# A Talk on Nanobody Swaps Against the Toxin CcdB

The surface our binder covers is a mostly greasy patch on the toxin CcdB from Myxococcota, with a few acidic residues among the nonpolar ones. CcdB is known for poisoning bacterial DNA gyrase. The binder is a nanobody, numbered here sequentially along the chain.

Target, CcdB: MAQFDVYKNVRGGKFSLLLDVQTDLLARLATRVVVPMATVKQYGATPISRLNPIFKIQGARYVLVFQELAAIEANGLGEQVGTLAAHRAELVAALDLLLTGI

Starting nanobody: QVQLVESGGGSVQAGGSLRLSCAASGVTSSIIAMGWFRQAPGKQREFVAAISRLLDRTYYADSVKGRFTITRDNAKNTMYLQMDSLKPEDTAVYYCNALAVFRGGPAEKYWGQGTQVTVSS

The predicted pose of the binder on its target:
Amino acid sequence: MAQFDVYKNVRGGKFSLLLDVQTDLLARLATRVVVPMATVKQYGATPISRLNPIFKIQGARYVLVFQELAAIEANGLGEQVGTLAAHRAELVAALDLLLTGI
Amino acid sequence: QVQLVESGGGSVQAGGSLRLSCAASGVTSSIIAMGWFRQAPGKQREFVAAISRLLDRTYYADSVKGRFTITRDNAKNTMYLQMDSLKPEDTAVYYCNALAVFRGGPAEKYWGQGTQVTVSS
């Protein structure tokens, strides 16, 4: 399990995928810090620049909803469906904005 | 819930140093980042520095790079801001802030009440 791996959301619904943003430093927690992901079609709202980057996962376009960053129990993570580690700079920029406001 | 208490503010002459502390209490295991913002009279609050457990990174505003150092004591959930080579323009109320994520809930931001830093010529 590595930072920026993408999993199915076992609860389903609009946010069908979850981006794991937890580092090894937090690996001892019973929960995982995640960013929810919805297809562009299901999200329906206009993505917010820099906070809502869009990436293709298994042929579909997903909106990453960083403002909905949350903790879930580890059993809420389903099958791993990919990774966004190659896009680290863009993901870190979204988290930077959430953390610093700039 | 998380509570933040700042300390270490005061008055110093230009070129001097101060060390600010921000002690976190409550559900501190939920804190994923802590930082400092400052507000001078008649100005907007501005970012100073932050330390992220989530990204294992430190951040500094351009205006303080090389002069300020942010650190964290993991065991005490206390963050420090070492401020060296202080200038009159660093005069402000300094606010500690934390981003916390609780089990089953969204991220929330918490703020301290602030500590005054005054740098005289």
């Amino acid at each position: 399990m590595a930072q920026f791996d993408v999993y199915k959301n076992v609860r389903g619904g609009k946010f069908s995928l979850l981006l794991d943003v937890q580092t090894d430093l937090l690996a001892r927690l019973a929960t995982r810090v995640v960013v929810p992901m919805a297809t562009v079609k299901q999200y329906g709202a206009t993505p917010i620049s820099r906070l809502n980057p869009i990436f293709k996962i298994q042929g579909a376009r997903y909106v990453l909803v960083f403002q909905e960053l949350a903790a879930i129990e580890a059993n809420g993570l389903g099958e791993q469906v990919g990774t966004l580690a190659a896009h680290r700079a863009e993901l870190v920029a979204a988290l930077d904005l959430l953390l610093t406001g700039i | 819930q998380v509570q933040l208490v700042e300390s270490g503010g005061g008055s110093v002459q230009a070129g001097g140093s101060l060390r600010l502390s921000c002690a976190a209490s409550g559900v501190t295991s939920s804190i994923i980042a802590m930082g400092w913002f400052r507000q001078a009279p008649g100005k907007q609050r501005e970012f100073v520095a932050a330390i992220s457990r989530l990204l294992d990174r430190t951040y500094y505003a351009d205006s303080v790079k090389g002069r300020f150092t942010i650190t964290r004591d993991n065991a005490k959930n206390t963050m420090y801001l070492q401020m060296d080579s202080l200038k009159p323009e660093d005069t402000a109320v300094y606010y500690c802030n934390a981003l916390a994520v609780f089990r089953g809930g969204p991220a929330e931001k918490y703020w301290g009440q602030g500590t005054q830093v005054t740098v005289s010529s």

The target's patch joined a helix running from R88 to T100, strand residues such as T31, V33 and A70 to E73, and loop residues including V21, L69 and I102. In the starting design, binder L54 and L55 packed against the helix and its neighbors, Y59 bonded to target D96, and R103 paired with target E73. Binder G104 and A107 made backbone hydrogen bonds to target A71 and L69.

Everything I report, structures and outcomes alike, came from computer prediction; nothing was measured at the bench. Each candidate was compared with the current lead, which at first was the starting design.

## 1. I32→M / R53→I / V101→I

The first candidate carried these three swaps, and its predicted affinity was essentially unchanged, so the starting design stayed the current lead. Binder I101 reached target V33 and L69 as well as the A70 and A71 that V101 had covered. M32 and I53 made only glancing contact with target L26. Elsewhere, binder L54 lost target L95, which may have offset the added nonpolar contact.

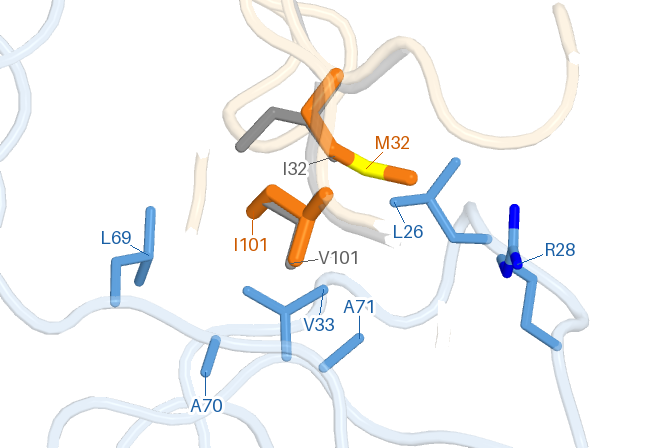
Binder swaps V101→I and I32→M, old side chains in gray and new ones in orange, near target residues in blue that include V33, L69, A70 and A71. Each close-up shows one of several predicted models, with close polar atoms joined by dashes; some don't hold up in repeat predictions, and the text doesn't count them.

## 2. Y59→N / F102→M / R103→V

With these three swaps, predicted affinity was higher, and this candidate became the current lead. Binder N59 kept a hydrogen bond to target D96 but gave up Y59's packing on D96 and T100. V103 lost the salt bridge to target E73 and rested on T31 instead, while M102, like F102, only grazed A71. Binder R57 gained packing on target V92. These contacts don't clearly explain the gain, and no single swap can claim it.

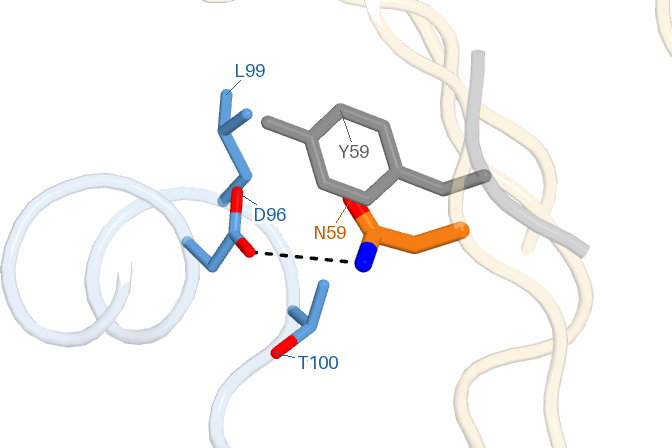
Binder swap Y59→N beside target D96, L99 and T100.

## 3. L55→F / N59→Y

Next came a pair of swaps in CDR2. Predicted affinity was lower, and the current lead stayed. On paper the contacts looked richer: binder F55 added target F4 to V92 and L95, and Y59 kept its bond to D96 while packing on D96 and T100. Binder L54, however, lost target V21. One possible reason is that the bulkier F55 disturbed its neighbor.

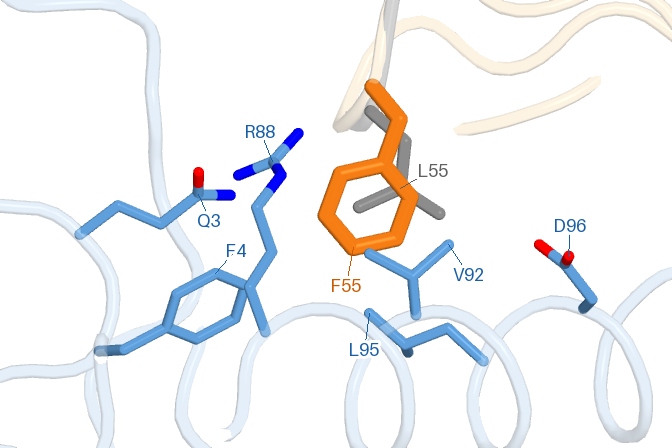
Binder swap L55→F near target F4, V92 and L95.

## 4. R57→V / A107→L

This candidate changed one residue in CDR2 and one in CDR3. Its predicted affinity was lower, so the lead held. In the lead, binder R57 packed on target V92 and formed a salt bridge with D96; V57 merely brushed R88. L107 gave up A107's backbone bond and packing at target L69, and packed on L98 instead. Losing the positive charge opposite acidic D96 probably hurt, though the two swaps came together.

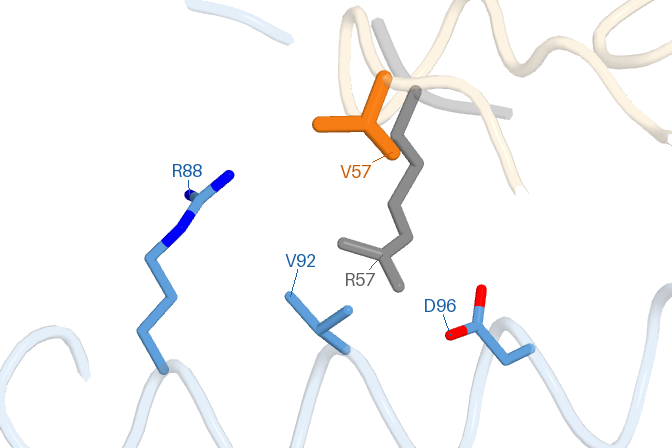
Binder swap R57→V near target R88, V92 and D96.

## 5. N59→D / G105→D

Two aspartates went in here, and predicted affinity was much lower; the current lead was kept. The model could not settle on a placement for this candidate, so there are no new contacts to read. In the lead, binder N59 bonded to target D96, and G105 lay lightly against A70 and A71. An acidic D59 facing acidic D96 would be expected to repel it.

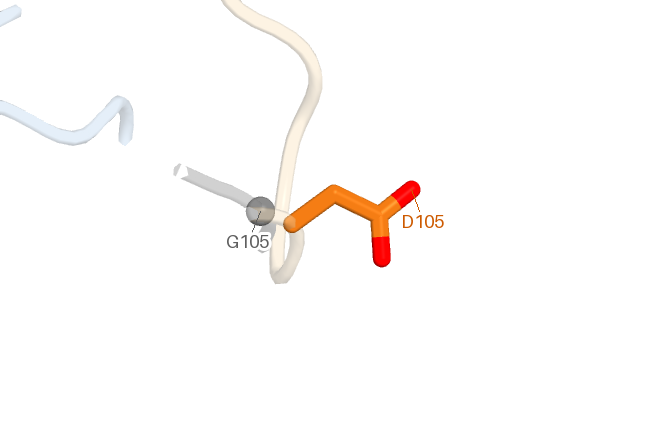
Binder swap G105→D, with the variant laid onto the earlier design's pose and no target residue close enough to be drawn.

## 6. S52→T / D56→I / A107→G

For this trio, predicted affinity was much lower, and the lead did not change. Two swaps added contact: binder T52 packed on target L99, and I56 packed on L25. G107 kept the backbone bond to target L69 but lost A107's packing there. The missing side chain may have contributed, yet the contacts don't account for so large a drop.

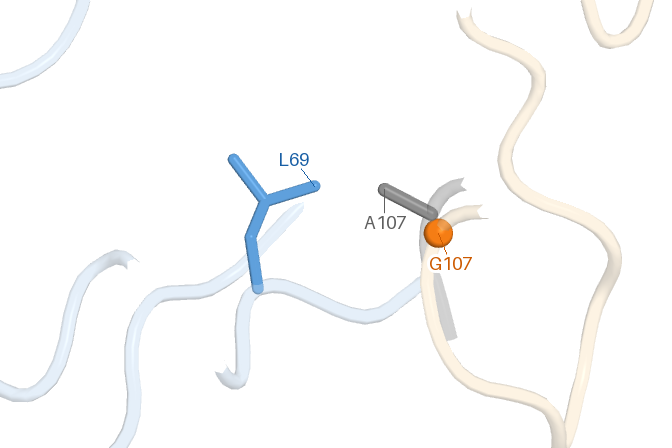
Binder swap A107→G beside target L69.

## 7. L54→Y / L55→I / G105→N

All three swaps fell in the CDR2 and CDR3 loops. Predicted affinity was lower, leaving the current lead in place. Binder L54 had packed on target V21 and L95; Y54 moved to Q22, L26 and V33, with a backbone bond to T23. I55 kept L95 but lost V92, and N105 still only skimmed the target. Binder V103 and G104 also lost their contacts with T31 and A71. Weaker nonpolar cover along the helix is a plausible cause.

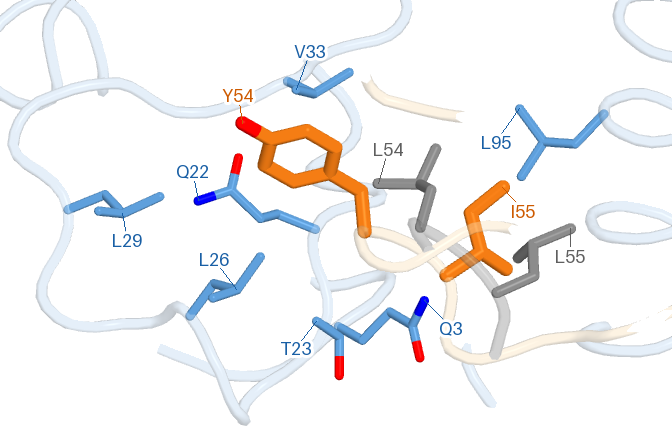
Binder swaps L54→Y and L55→I near target Q22, T23, V33 and L95.

## 8. L55→F / N59→Y / G105→S

Here the pair from candidate 3 returned with a serine added. Predicted affinity was again lower, and the lead stood. Binder F55 touched target Q3, F4, V92 and L95, while Y59 bonded to D96 and packed on D96, L99 and T100. S105 made only slight contact. More aromatic contact did not bring a better prediction, and the contacts don't show why.

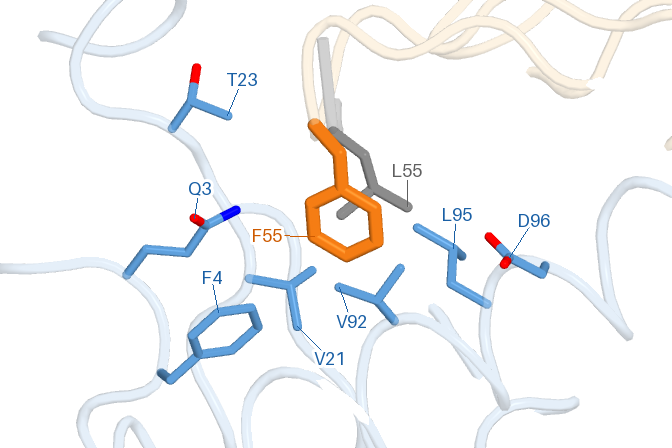
Binder swap L55→F near target Q3, F4, V92 and L95.

## 9. R57→G / N59→Y / M102→N

The ninth candidate had lower predicted affinity with these swaps, so the lead carried on. Binder G57 had no lasting contact, ending R57's salt bridge with target D96 and its packing on V92. Y59 now just grazed D96, and N102 did no more at A71 than M102 had. Binder A33 and V103 also lost target L99 and T31. As with V57, the lost positive charge is a likely contributor.

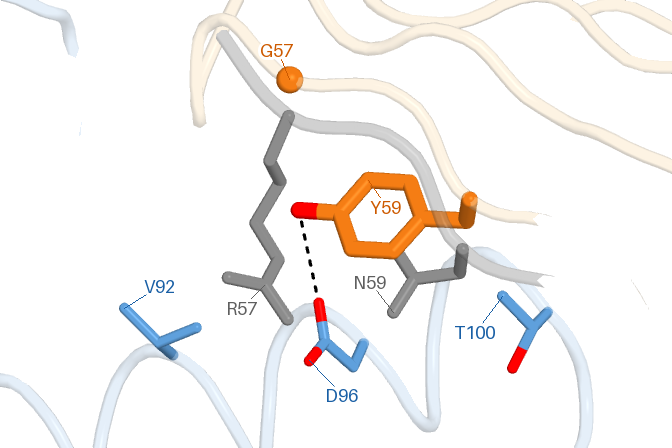
Binder swaps N59→Y and R57→G near target V92, D96 and T100.

## 10. L55→F / V103→R / G104→R

This one brought in an aromatic and two arginines. Predicted affinity was much lower, and the current lead remained. No reliable placement emerged. In the lead, binder L55 packed on target V92 and L95, V103 on T31, and G104 shared a backbone bond with A71. A large, charged side chain in place of G104 may have been hard to accommodate there.

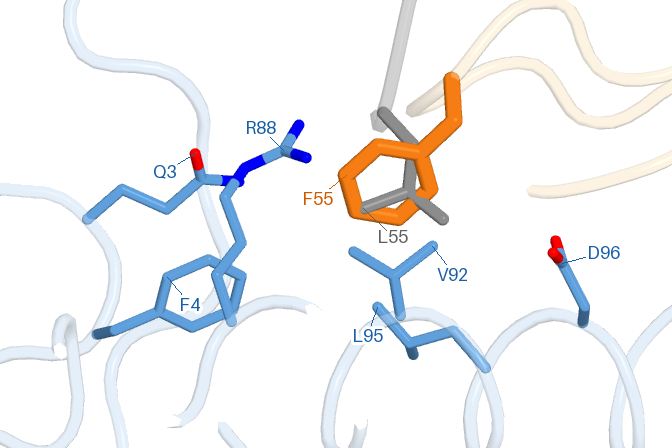
Binder swap L55→F near target F4, V92 and L95.

## 11. S52→T / L55→A / R57→N

Three CDR2 swaps gave a lower predicted affinity, and the lead was unchanged. Binder T52 packed on target L99. A55 kept V92, lost L95, and made a hydrogen bond from its backbone to R88. N57 held D96 through a hydrogen bond, but without the salt bridge or the packing on V92. The smaller A55 and the uncharged N57 both plausibly weakened the fit.

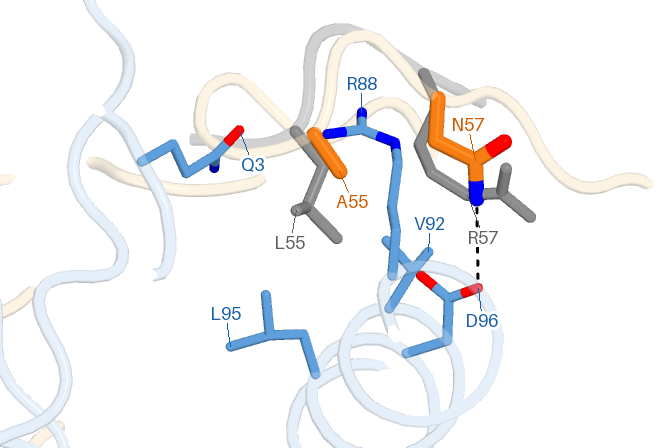
Binder swaps L55→A and R57→N near target R88, V92, L95 and D96.

## 12. L99→H / A107→L

Both swaps sat in CDR3. Predicted affinity was higher, and this candidate became the current lead. Binder H99 still packed on target L99 and added a side-chain hydrogen bond to that residue's backbone. L107 traded A107's contacts at target L69 for packing on L98, and binder K109 lost its bond to the L98 backbone. The polar, aromatic H99 could do both jobs, which may have helped, but neither swap was tested alone.

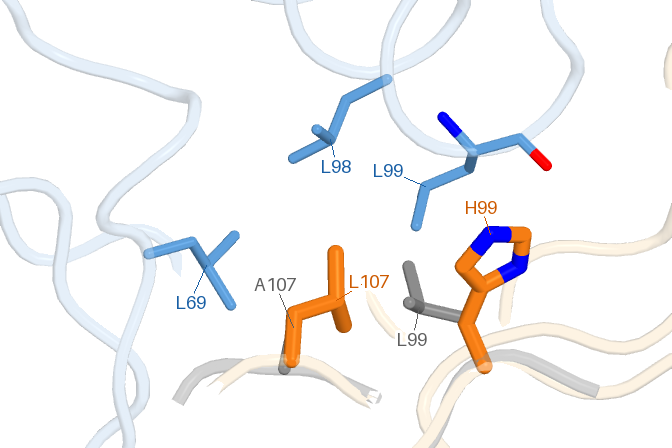
Binder swaps A107→L and L99→H near target L69, L98 and L99.

## 13. L55→F / N59→Y / L107→V

The F55 and Y59 pair appeared once more, now with a valine at 107. Predicted affinity was much lower, and the lead stayed put. The model gave no trustworthy placement. Until then, binder L107 had packed on target L98, and the smaller V107 may have covered it less well. The F55 and Y59 pair had already lowered the prediction by itself, so the blame can't be assigned.

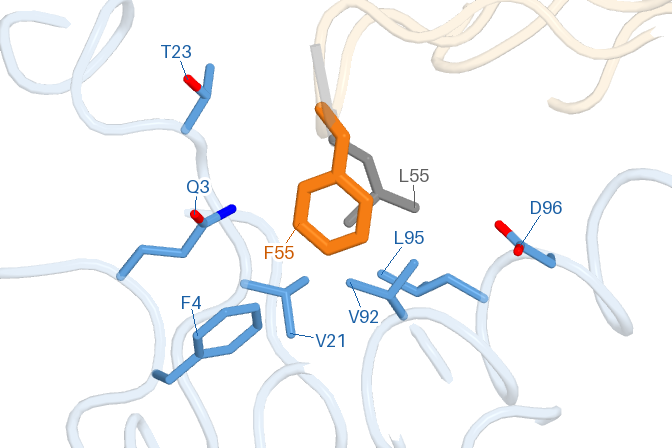
Binder swap L55→F near target F4, V21, V92 and L95.

## 14. I32→F / R53→P / L54→V

These swaps spanned CDR1 and CDR2. Predicted affinity was much lower, so the lead was retained. Binder F32 packed on target V33, L69 and L99, more than I32 had. V54, though, lost L54's packing on V21 and L95 and its backbone bond to Q3, settling on Q22, V33 and a backbone bond to T23. Binder L55 left V92, and H99 lost its bond to target L99. The shorter V54 may have covered the helix less well.

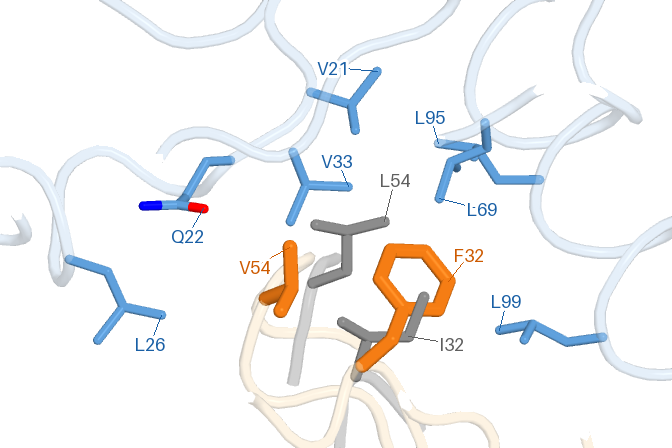
Binder swaps L54→V and I32→F near target V21, V33, L95 and L99.

## 15. M102→D / L107→P

Two CDR3 swaps made up this candidate. Predicted affinity was much lower, and the current lead survived. No dependable placement came back. Earlier, binder M102 had grazed target A71 and L107 had packed on L98. Putting a charged D102 near nonpolar A71 looks unfavorable, but P107 could equally be at fault.

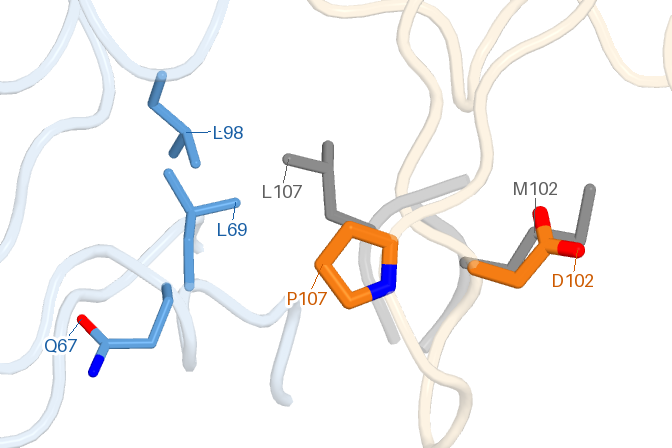
Binder swaps L107→P and M102→D, with the variant laid onto the earlier design's pose, near target Q67, L69 and L98.

## 16. S52→T / R53→L / N59→K

With three CDR2 swaps, predicted affinity was higher, and this candidate became the current lead. Binder K59 replaced N59's hydrogen bond to target D96 with a salt bridge, bonded to the backbone of I102 and packed on I102. T52 and L53 made only light contact, while binder L107 gained target L99. A positive K59 opposite negative D96 is the likeliest help, though the three swaps arrived together.

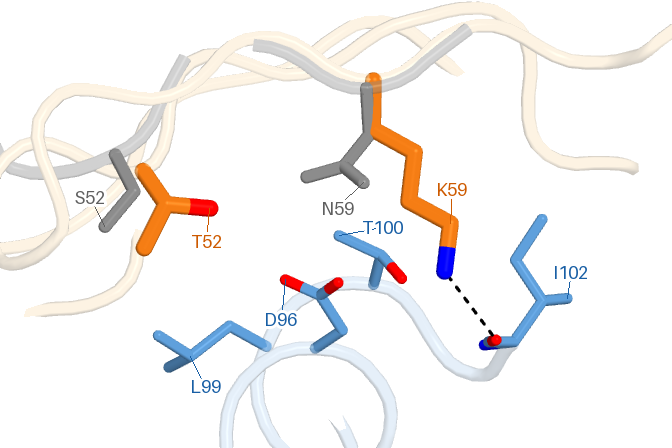
Binder swaps N59→K and S52→T near target D96, L99, T100 and I102.

## 17. K59→G / L107→F

This candidate altered two positions that had changed in recent leads. Predicted affinity was lower, and the lead kept its place. Binder G59 lost every lasting contact, including the salt bridge to target D96. F107 packed on L69 as well as L98 and L99, but binder G104 lost its backbone bond to A71. Removing the charge at 59 is a reasonable explanation, with F107 not cleared.

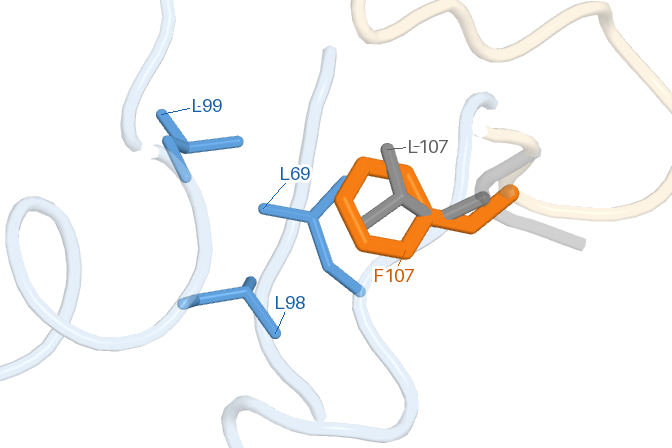
Binder swap L107→F near target L69, L98 and L99.

## 18. S29→F / A100→T / G105→E

One CDR1 swap and two in CDR3 came next. Predicted affinity was much lower, and the lead was untouched. Again there was no believable placement. In the lead, binder S29 and A100 had no steady contact with the target, and G105 only brushed A70, so the contacts don't explain the drop.

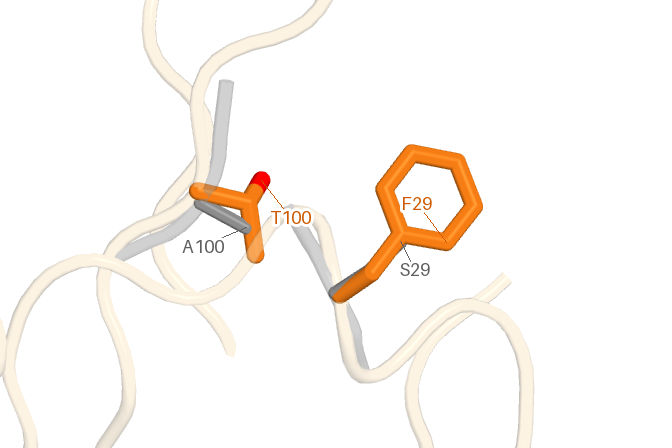
Binder swaps S29→F and A100→T, with the variant laid onto the earlier design's pose and no target residue close enough to be drawn.

## 19. R57→T / K59→Y / V103→R

The last candidate had much lower predicted affinity with these swaps, and the current lead stood. The model found no firm placement. Binder R57 and K59 had both formed salt bridges with target D96, and V103 had packed on T31 and I72. Removing both positive charges near D96 probably mattered, but R103 came along too.

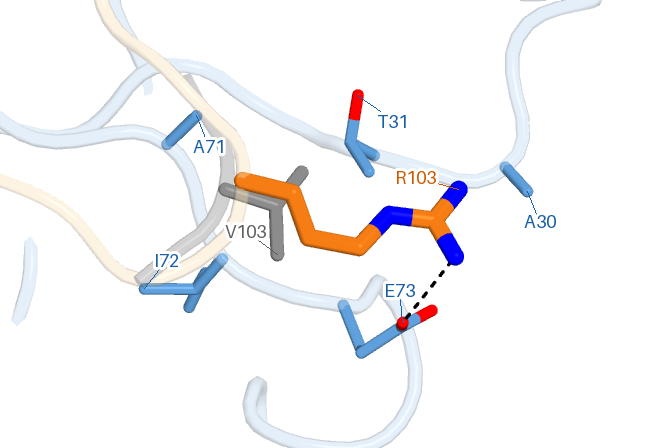
Binder swap V103→R near target T31, A71, I72 and E73.

## The final design

The best design was therefore candidate 16, with much higher predicted affinity than the starting nanobody. It carried S52→T, R53→L, Y59→K, L99→H, F102→M, R103→V and A107→L.

Final nanobody: QVQLVESGGGSVQAGGSLRLSCAASGVTSSIIAMGWFRQAPGKQREFVAAITLLLDRTKYADSVKGRFTITRDNAKNTMYLQMDSLKPEDTAVYYCNAHAVMVGGPLEKYWGQGTQVTVSS

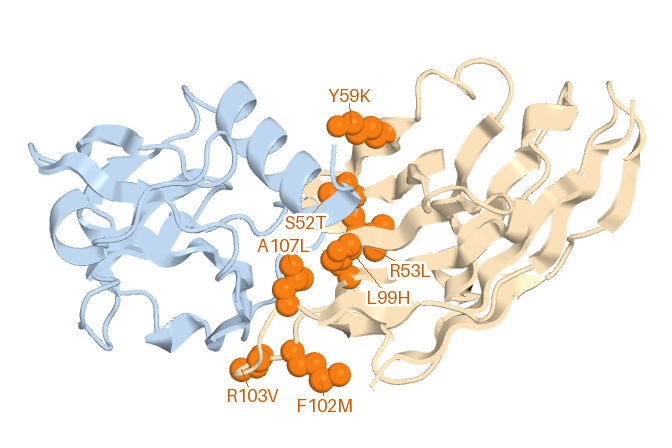
The whole final complex, with the target in pale blue, the binder in pale orange, and the side chains that differ from the start as orange spheres.

## What this target wants from a binder

The predictions favor positive charge around target D96. Every replacement of binder R57, whether V, G, N or T, came with lower predicted affinity, and K59 appeared in the best design. Acidic D59 is best avoided.

Along the helix, they favor leucine at binder 54 and 55. Y and V at 54, and F, I and A at 55, all came in weaker candidates, even when F55 gained contacts. Each had companion swaps, so the lesson is firm only as a pattern.

In CDR3, H99 and L107 suited target L98 and L99 when they came together. L107 also appeared in a weaker candidate without H99, so its own value is unsettled. V103 beside T31 and I72 belonged to the best design, while both returns to R103 did poorly in company. Glycine looks safest at 104 and 105: R104 and every replacement of G105 accompanied a lower prediction.

T52 turned up in both stronger and weaker candidates, so it settles nothing. The broader lesson is that more contact did not reliably mean higher predicted affinity. The predictions favor well-placed charge at D96, and leucines of the right size along the helix.